Designing a minibinder against MsrB

The target is peptide methionine sulfoxide reductase MsrB from Gammaproteobacteria: MLTWNDVLRFANEGNPAPDQTVERSDEEWAALLSPEQYHVTRQAGTERAFSNEMCSRFEPGDYSCVCCDTLLFAGDQKFESGTGWPSFTQPVAENAIAYHNDPSFGRNRIEALCNTCGAHLGHVFPDGPPPGGLRYCMNAAALQKRDDSGDQAHAKPAPGAN

The starting binder is an 87-residue helical protein: MSLEERFREELEEVFEELGIDDEEILEDMEKLLEHYLKINGEDADDDKLWYAVMNQYDSVREVVEDEEKAEKLIEAMIEIMKKVLKQ

This is the structural model for those sequences.
Amino acid sequence: MLTWNDVLRFANEGNPAPDQTVERSDEEWAALLSPEQYHVTRQAGTERAFSNEMCSRFEPGDYSCVCCDTLLFAGDQKFESGTGWPSFTQPVAENAIAYHNDPSFGRNRIEALCNTCGAHLGHVFPDGPPPGGLRYCMNAAALQKRDDSGDQAHAKPAPGAN
Amino acid sequence: MSLEERFREELEEVFEELGIDDEEILEDMEKLLEHYLKINGEDADDDKLWYAVMNQYDSVREVVEDEEKAEKLIEAMIEIMKKVLKQ
């Protein structure tokens, strides 16, 4: 289970190696993503609070990166934070998320990115529920909810990894 | 006057002072206060207030293009929350 000290260590000392990497040009990403998805994930934008139903949904299933389809969060880690953004307590794996210092607004926050493709996802905070104390505050536009029918175990074929 | 009513009244004064005319941002800030009360009660700890409000900074910046106005609004929101929570 990751802790705030683990997050700070990753941001300051280096992120764990991902299982794989996915690299595409900005033009390729823009062709694959909606304008909102591109703005959030490739330009570090932020959706308006309470603008997406994902924040209030708690059906079983997993959440993947909208860009590269890498699994990021399990539905059982999702909790109601009341912030208007989908919130999670832990990623599915220690190496799913990359962490960067974000000193915006004269204070340091920790940006959360997809460790596989570099998509901006949101921020992680130490004000989450016990035992981990973490709140991954994610843009819904950066995530894709997996279909819980069972067909998604072998998921939409990603374009060939290069 | 209730804590929620005082929060909204003071926040409206800040919106007017800064020239911000966005009812959706104001409503989102009210929802944030409701959430804060559910999670923390009337605890006015500076770090808890900061973490609760910093999500709003990014969404405010998407609408309020003037960075200085956005920062002032967020700083004012934190101070108003601190004030109303302490009564």
């Amino acid at each position: 289970m990751l802790t705030w000290n683990d997050v700070l260590r990753f941001a300051n000392e280096g992120n764990p190696a991902p299982d794989q990497t996915v690299e595409r040009s900005d033009e390729e990403w823009a062709a694959l993503l909606s304008p909102e998805q591109y703005h959030v994930t490739r330009q570090a934008g932020t959706e308006r609070a309470f603008s997406n139903e994902m924040c209030s949904r708690f059906e079983p299933g997993d959440y993947s990166c909208v860009c590269c389809d890498t699994l990021l969060f399990a539905g059982d880690q999702k909790f109601e934070s009341g912030t208007g953004w989908p919130s999670f307590t832990q990623p599915v794996a220690e190496n799913a998320i990359a962490y960067h210092n974000d000193p915006s607004f004269g204070r340091n926050r920790i940006e959360a990115l997809c460790n596989t493709c570099g998509a901006h996802l949101g921020h992680v905070f130490p004000d989450g529920p016990p035992p981990g104390g973490l709140r991954y505050c994610m843009n819904a536009a950066a995530l894709q909810k997996r279909d819980d029918s069972g067909d998604q175990a072998h998921a939409k074929p990603a374009p060939g990894a290069n | 006057m209730s804590l929620e009513e005082r929060f909204r009244e003071e926040l409206e004064e800040v919106f007017e002072e800064l020239g911000i005319d966005d009812e959706e941002i104001l409503e989102d800030m009210e929802k944030l206060l409701e959430h804060y009360l559910k999670i923390n009660g009337e605890d006015a700890d500076d770090d808890k207030l900061w973490y609760a409000v910093m999500n709003q900074y990014d969404s405010v910046r998407e609408v309020v293009e003037d960075e200085e106005k956005a920062e002032k609004l967020i700083e004012a929101m934190i101070e108003i929350m601190k004030k109303v929570l302490k009564q």

The target site is mostly loops and strands, with aromatic residues (F50, W85, F105, F125) among charged ones (R48, E80, R107, R109, D127, R135). The binder meets it with helices 2, 3 and 4. All structures and outcomes here are computed predictions, and real binding could differ. Each step makes swaps in the running best, initially the starting binder, and is compared with it.

Step 1. Problem: What follows from swapping D to Q at position 28 and K to P at position 31 in helix 2, plus Y to H at position 51 in helix 3? Solution: The predicted effect is negative. Q28 trades a salt bridge with target R48 for contact with target A49, and P31 leaves target F50. H51 keeps target F125 and P126 but loses D127 and a backbone hydrogen bond to R135. Any of these losses could contribute, and the swaps are dropped.

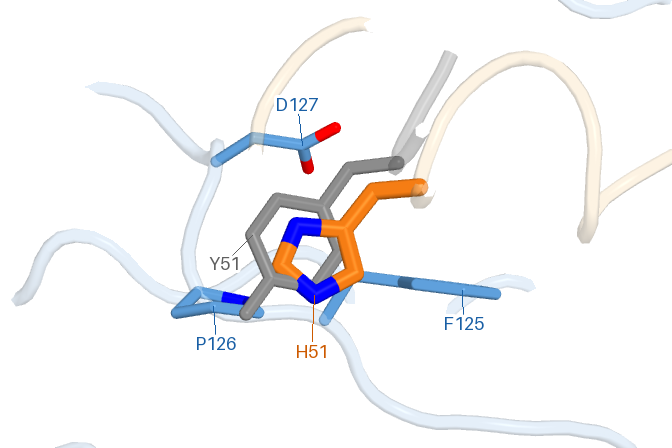
Y to H at position 51 near target F125, P126 and D127, with the old side chain gray, the new one orange and target residues blue. Dashes in these pictures mark polar contacts in a single prediction; the text follows the consensus of the predictions, so the two can differ.

Step 2. Problem: How does the binder fare with D to Q at position 28, S to L at position 59 (helix 3) and E to Y at position 71 (helix 4)? Solution: This combination has a negative predicted effect and is discarded. The bridge to target R48 disappears again. The larger L59 loses serine's contact with target W85, while Y71 stays against target F105. The cost cannot be assigned to one swap.

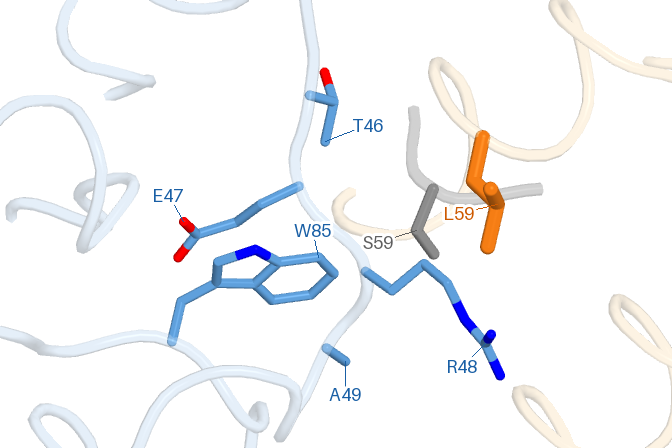
S to L at position 59, with target T46, E47, R48, A49 and W85.

Step 3. Problem: Helix 3 takes M to D at position 54, N to Y at position 55 and Q to Y at position 56. What happens? Solution: The predicted effect is negative, so none is kept. D54 stays beside target R109 but exchanges F105 for F125. Y55 retains target W85, F125 and C137, and Y56 settles more firmly against target A49 and W85. Placing a carboxylate among aromatic rings may be costly, though no swap is isolated.

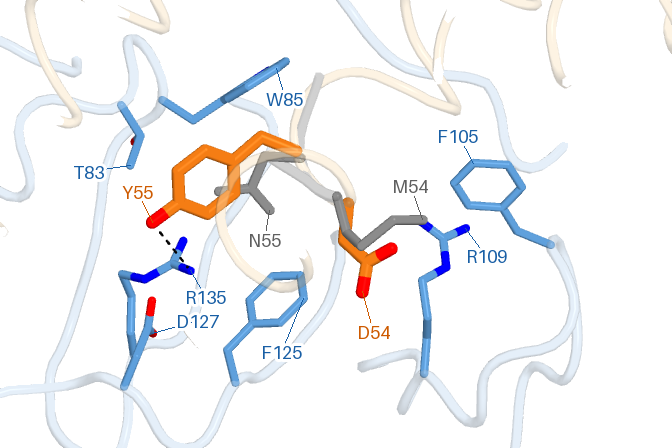
N to Y at position 55 and M to D at position 54, with target W85, F105, R109 and F125.

Step 4. Problem: What does D to Q at position 58, in helix 3, do alone? Solution: Its predicted effect is negative, and D58 stays. Glutamine still touches target T46 and R109, but being neutral it cannot keep the salt bridge to R109, the likely cause. Binder E24 and E62 also loosen against target R48 and T46, respectively.

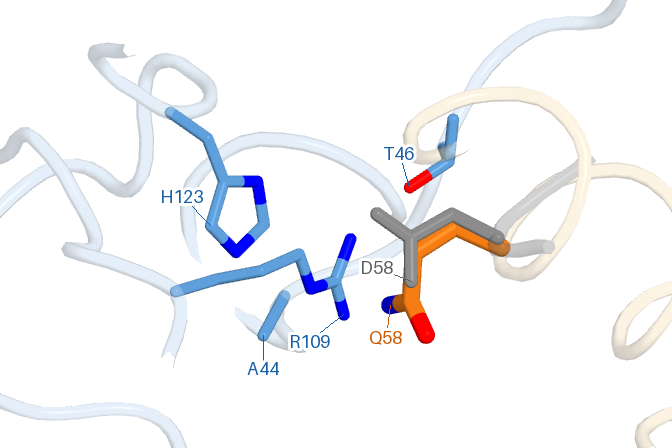
D to Q at position 58, with target A44, T46, R109 and H123.

Step 5. Problem: What comes of D to N at position 28, K to V at position 31 and E to N at position 71? Solution: Together they give a negative predicted effect and are set aside. V31 and N71 keep their target partners, F50 and F105, whereas N28 gives up the R48 bridge and touches target F50. Losing the acid at position 28 is a recurring suspect, though always accompanied by other swaps.

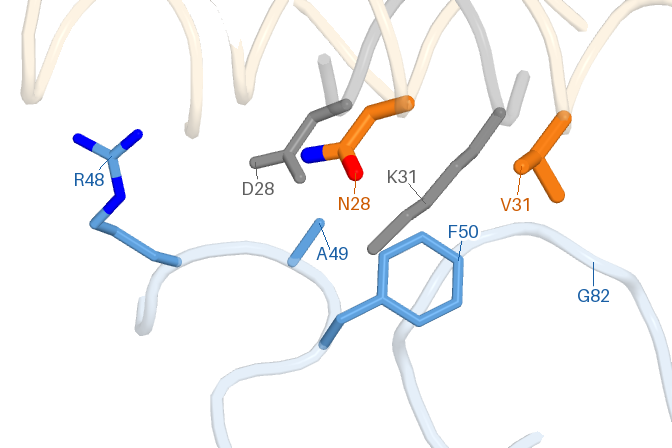
D to N at position 28 and K to V at position 31, with target R48, A49, F50 and G82.

Step 6. Problem: Does K to R at position 31 matter? Solution: The predicted effect is neutral, so the running best stands. Both long, positive side chains lie against target F50 and appear interchangeable here.

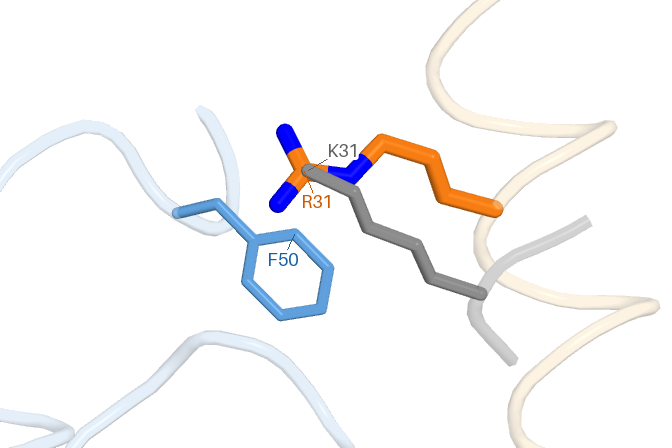
K to R at position 31, beside target F50.

Step 7. Problem: What about K to R at position 38, further along helix 2? Solution: The predicted effect is negligible, and the swap is not kept. Lysine has no consistent partner, and arginine only grazes target E80, apparently too lightly to matter.

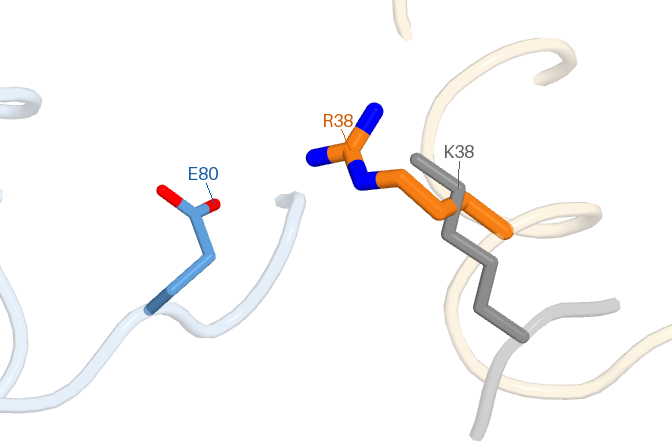
K to R at position 38, beside target E80.

Step 8. Problem: How does D to E at position 28 fare? Solution: The predicted effect is neutral, and D28 remains. The longer acid preserves the bridge to target R48 and rests against R48 and A49, while binder D22 also pairs with R48. The extra contacts bring no evident benefit, suggesting that either acid serves.

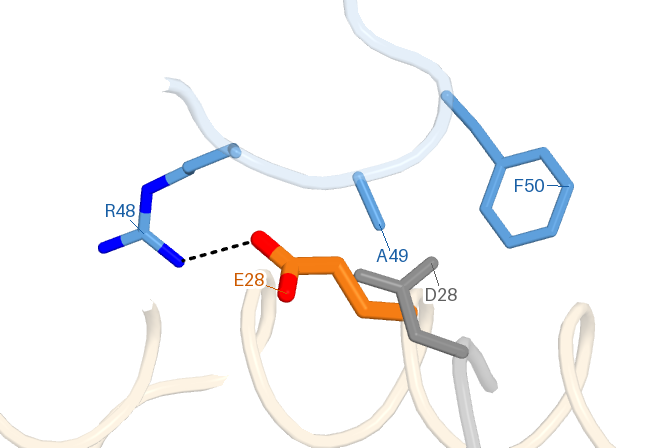
D to E at position 28, with target R48, A49 and F50.

Step 9. Problem: What results from I to L at position 39, in helix 2? Solution: The predicted effect is positive, and L39 enters the running best. Isoleucine makes no lasting target contact, whereas leucine brushes target S81 and G82, and binder D28 nestles against target R48. Branching farther from the backbone may suit both the helix and the target loop.

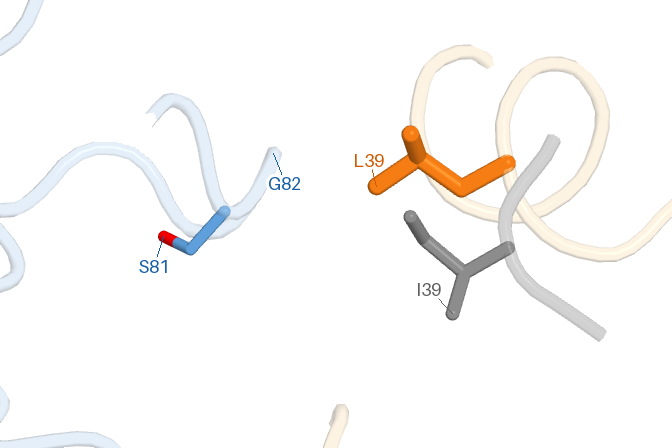
I to L at position 39, with target S81 and G82.

Step 10. Problem: What does A to V at position 52, in helix 3, bring? Solution: A strongly positive predicted effect carries V52 into the running best. Alanine only skims target D127, and valine skims both D127 and R135. It may fill a small gap, but such light contacts do not explain so large a gain.

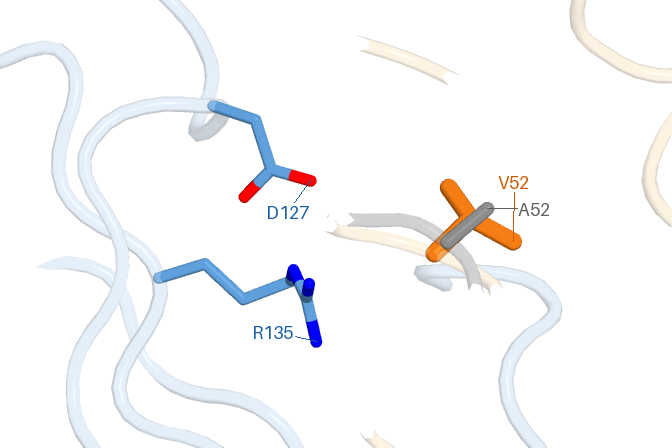
A to V at position 52, with target D127 and R135.

Step 11. Problem: What happens with L to Y at position 39? Solution: The predicted effect is strongly negative, so L39 stays. Leucine by now rests on target S81, whereas tyrosine meets E80 and G82. Binder N55 loses target T83 and its hydrogen bond to R135, and binder S59 leaves target W85. The bulky ring probably shifts how the binder sits.

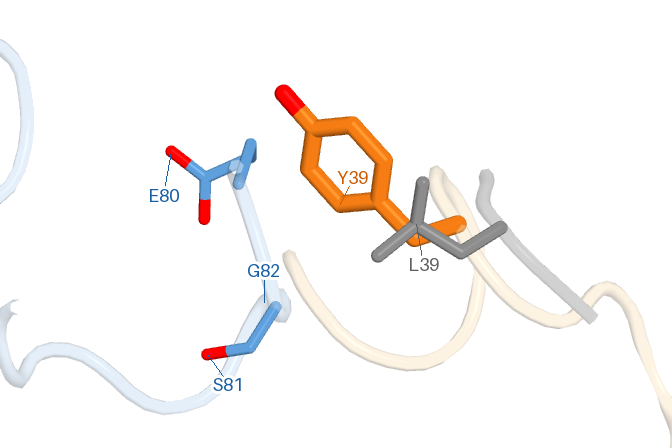
L to Y at position 39, with target E80, S81 and G82.

Step 12. Problem: How does D to S at position 58 compare? Solution: Here the predicted effect is negative, and D58 is retained. Serine keeps target T46 but offers target R109 a hydrogen bond in place of a salt bridge. With glutamine also faring worse, the charge seems to be what counts.

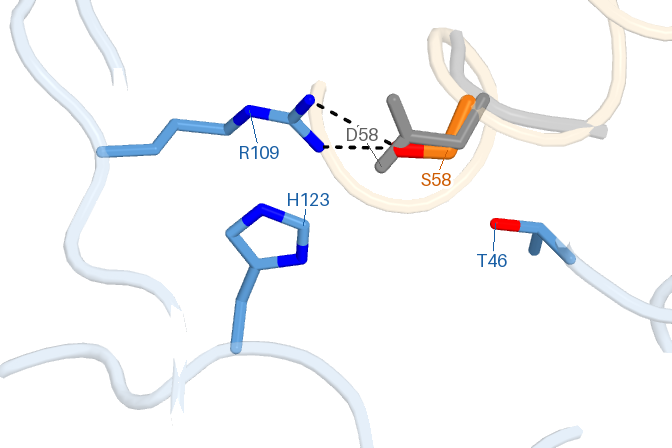
D to S at position 58, with target T46, R109 and H123.

Step 13. Problem: What follows from V to P at position 52? Solution: The swap has a strongly negative predicted effect and is rejected. Proline lightly touches target D127 and R135, as valine does, and also T83, which binder N55 loses. These small shifts explain little, but proline may distort the backbone at this spot.

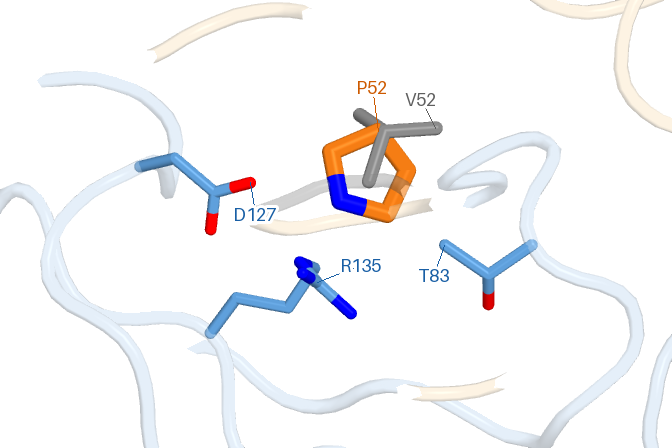
V to P at position 52, with target T83, D127 and R135.

Step 14. Problem: And N to P at position 55, in the same helix? Solution: The predicted effect is positive, and P55 joins the running best. Asparagine touches target T83, W85 and C137 and hydrogen-bonds to R135. Proline gives up T83 and that bond, keeps W85 and C137, and adds F125. Its compact nonpolar ring may suit this aromatic patch well enough to outweigh proline's usual cost in a helix.

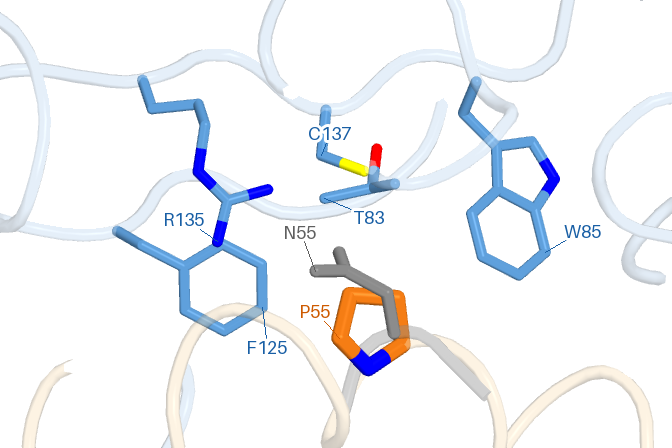
N to P at position 55, with target T83, W85, F125, R135 and C137.

Step 15. Problem: What does I to K at position 74, in helix 4, do? Solution: Its predicted effect is strongly negative, so I74 stays. Both residues touch target F105, but lysine probably brings charge where a hydrophobic surface is needed. Helix 2 contacts also rearrange, with binder E24 losing its bridge to target R48.

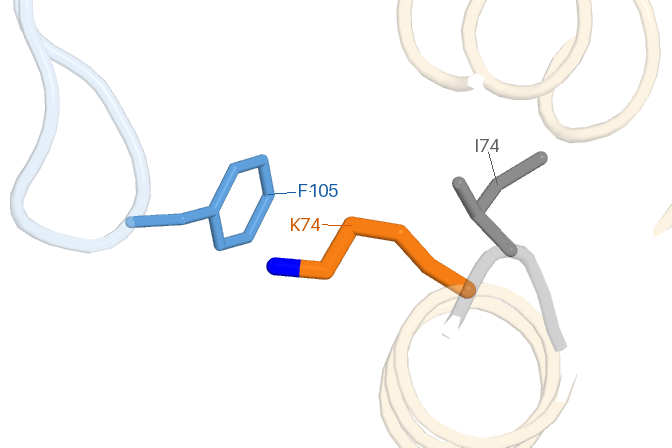
I to K at position 74, beside target F105.

Step 16. Problem: What comes of K to R at position 31, K to R at position 38 and, in helix 3, W to E at position 50? Solution: The predicted effect is positive, and all three are kept. R31 stays on target F50 without lysine's closeness to the like-charged target R48, and R38 now forms a salt bridge with target E80. E50 replaces tryptophan's packing against target R107 with a salt bridge. Binder E75 also pairs with R107 as binder D47 lets go, and binder M54 gains target R107 and F125. Each arginine swap was neutral alone, which hints at E50, but that was in an earlier design and the credit cannot be divided.

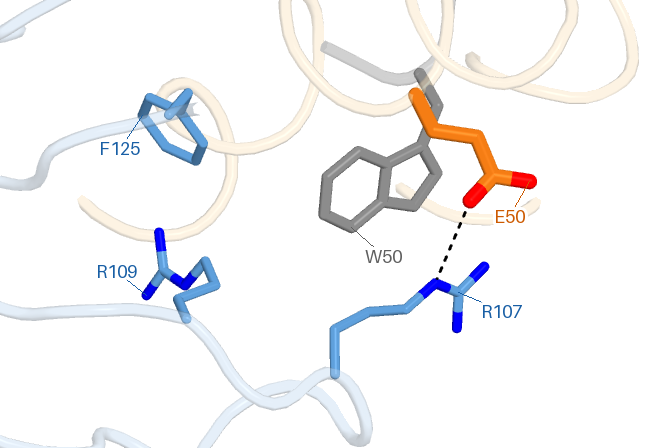
W to E at position 50, with target R107, R109 and F125.

The best design overall comes from step 16 and is predicted to be far better than the start, with a confidently modelled interface. It carries R31, R38, L39, E50, V52 and P55.

Its sequence is: MSLEERFREELEEVFEELGIDDEEILEDMERLLEHYLRLNGEDADDDKLEYVVMPQYDSVREVVEDEEKAEKLIEAMIEIMKKVLKQ

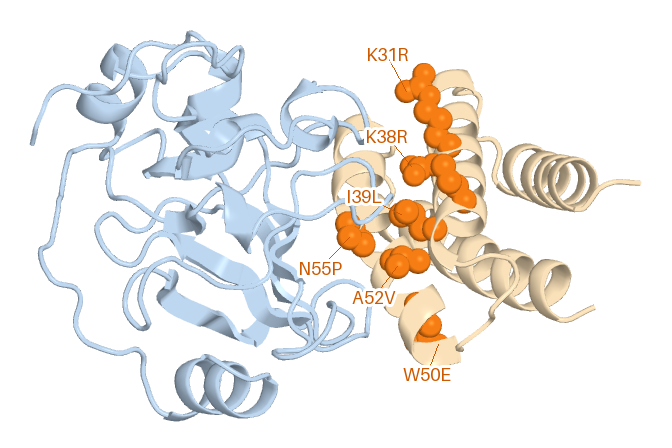
The final complex, with the target pale blue, the binder pale orange and side chains that differ from the start as orange spheres.

The predictions favor a binder that answers this target's arginines with acids. The clearest case is binder D58 opposite target R109. Binder D or E at position 28 facing R48, and E50 facing R107, fit the pattern on less direct evidence. Arginine at binder position 38 can likewise pair with target E80.

Elsewhere they favor modest nonpolar side chains on the binder: leucine at 39 beside the target loop around S81, valine at 52 by target T83, proline at 55 against target W85, F125 and C137, and isoleucine at 74 on target F105. Binder Y51, M54 and S59 also carry the interface, though they were changed only in combinations. They disfavor removing the charge at 58, a bulky ring at 39, proline at 52 and lysine at 74.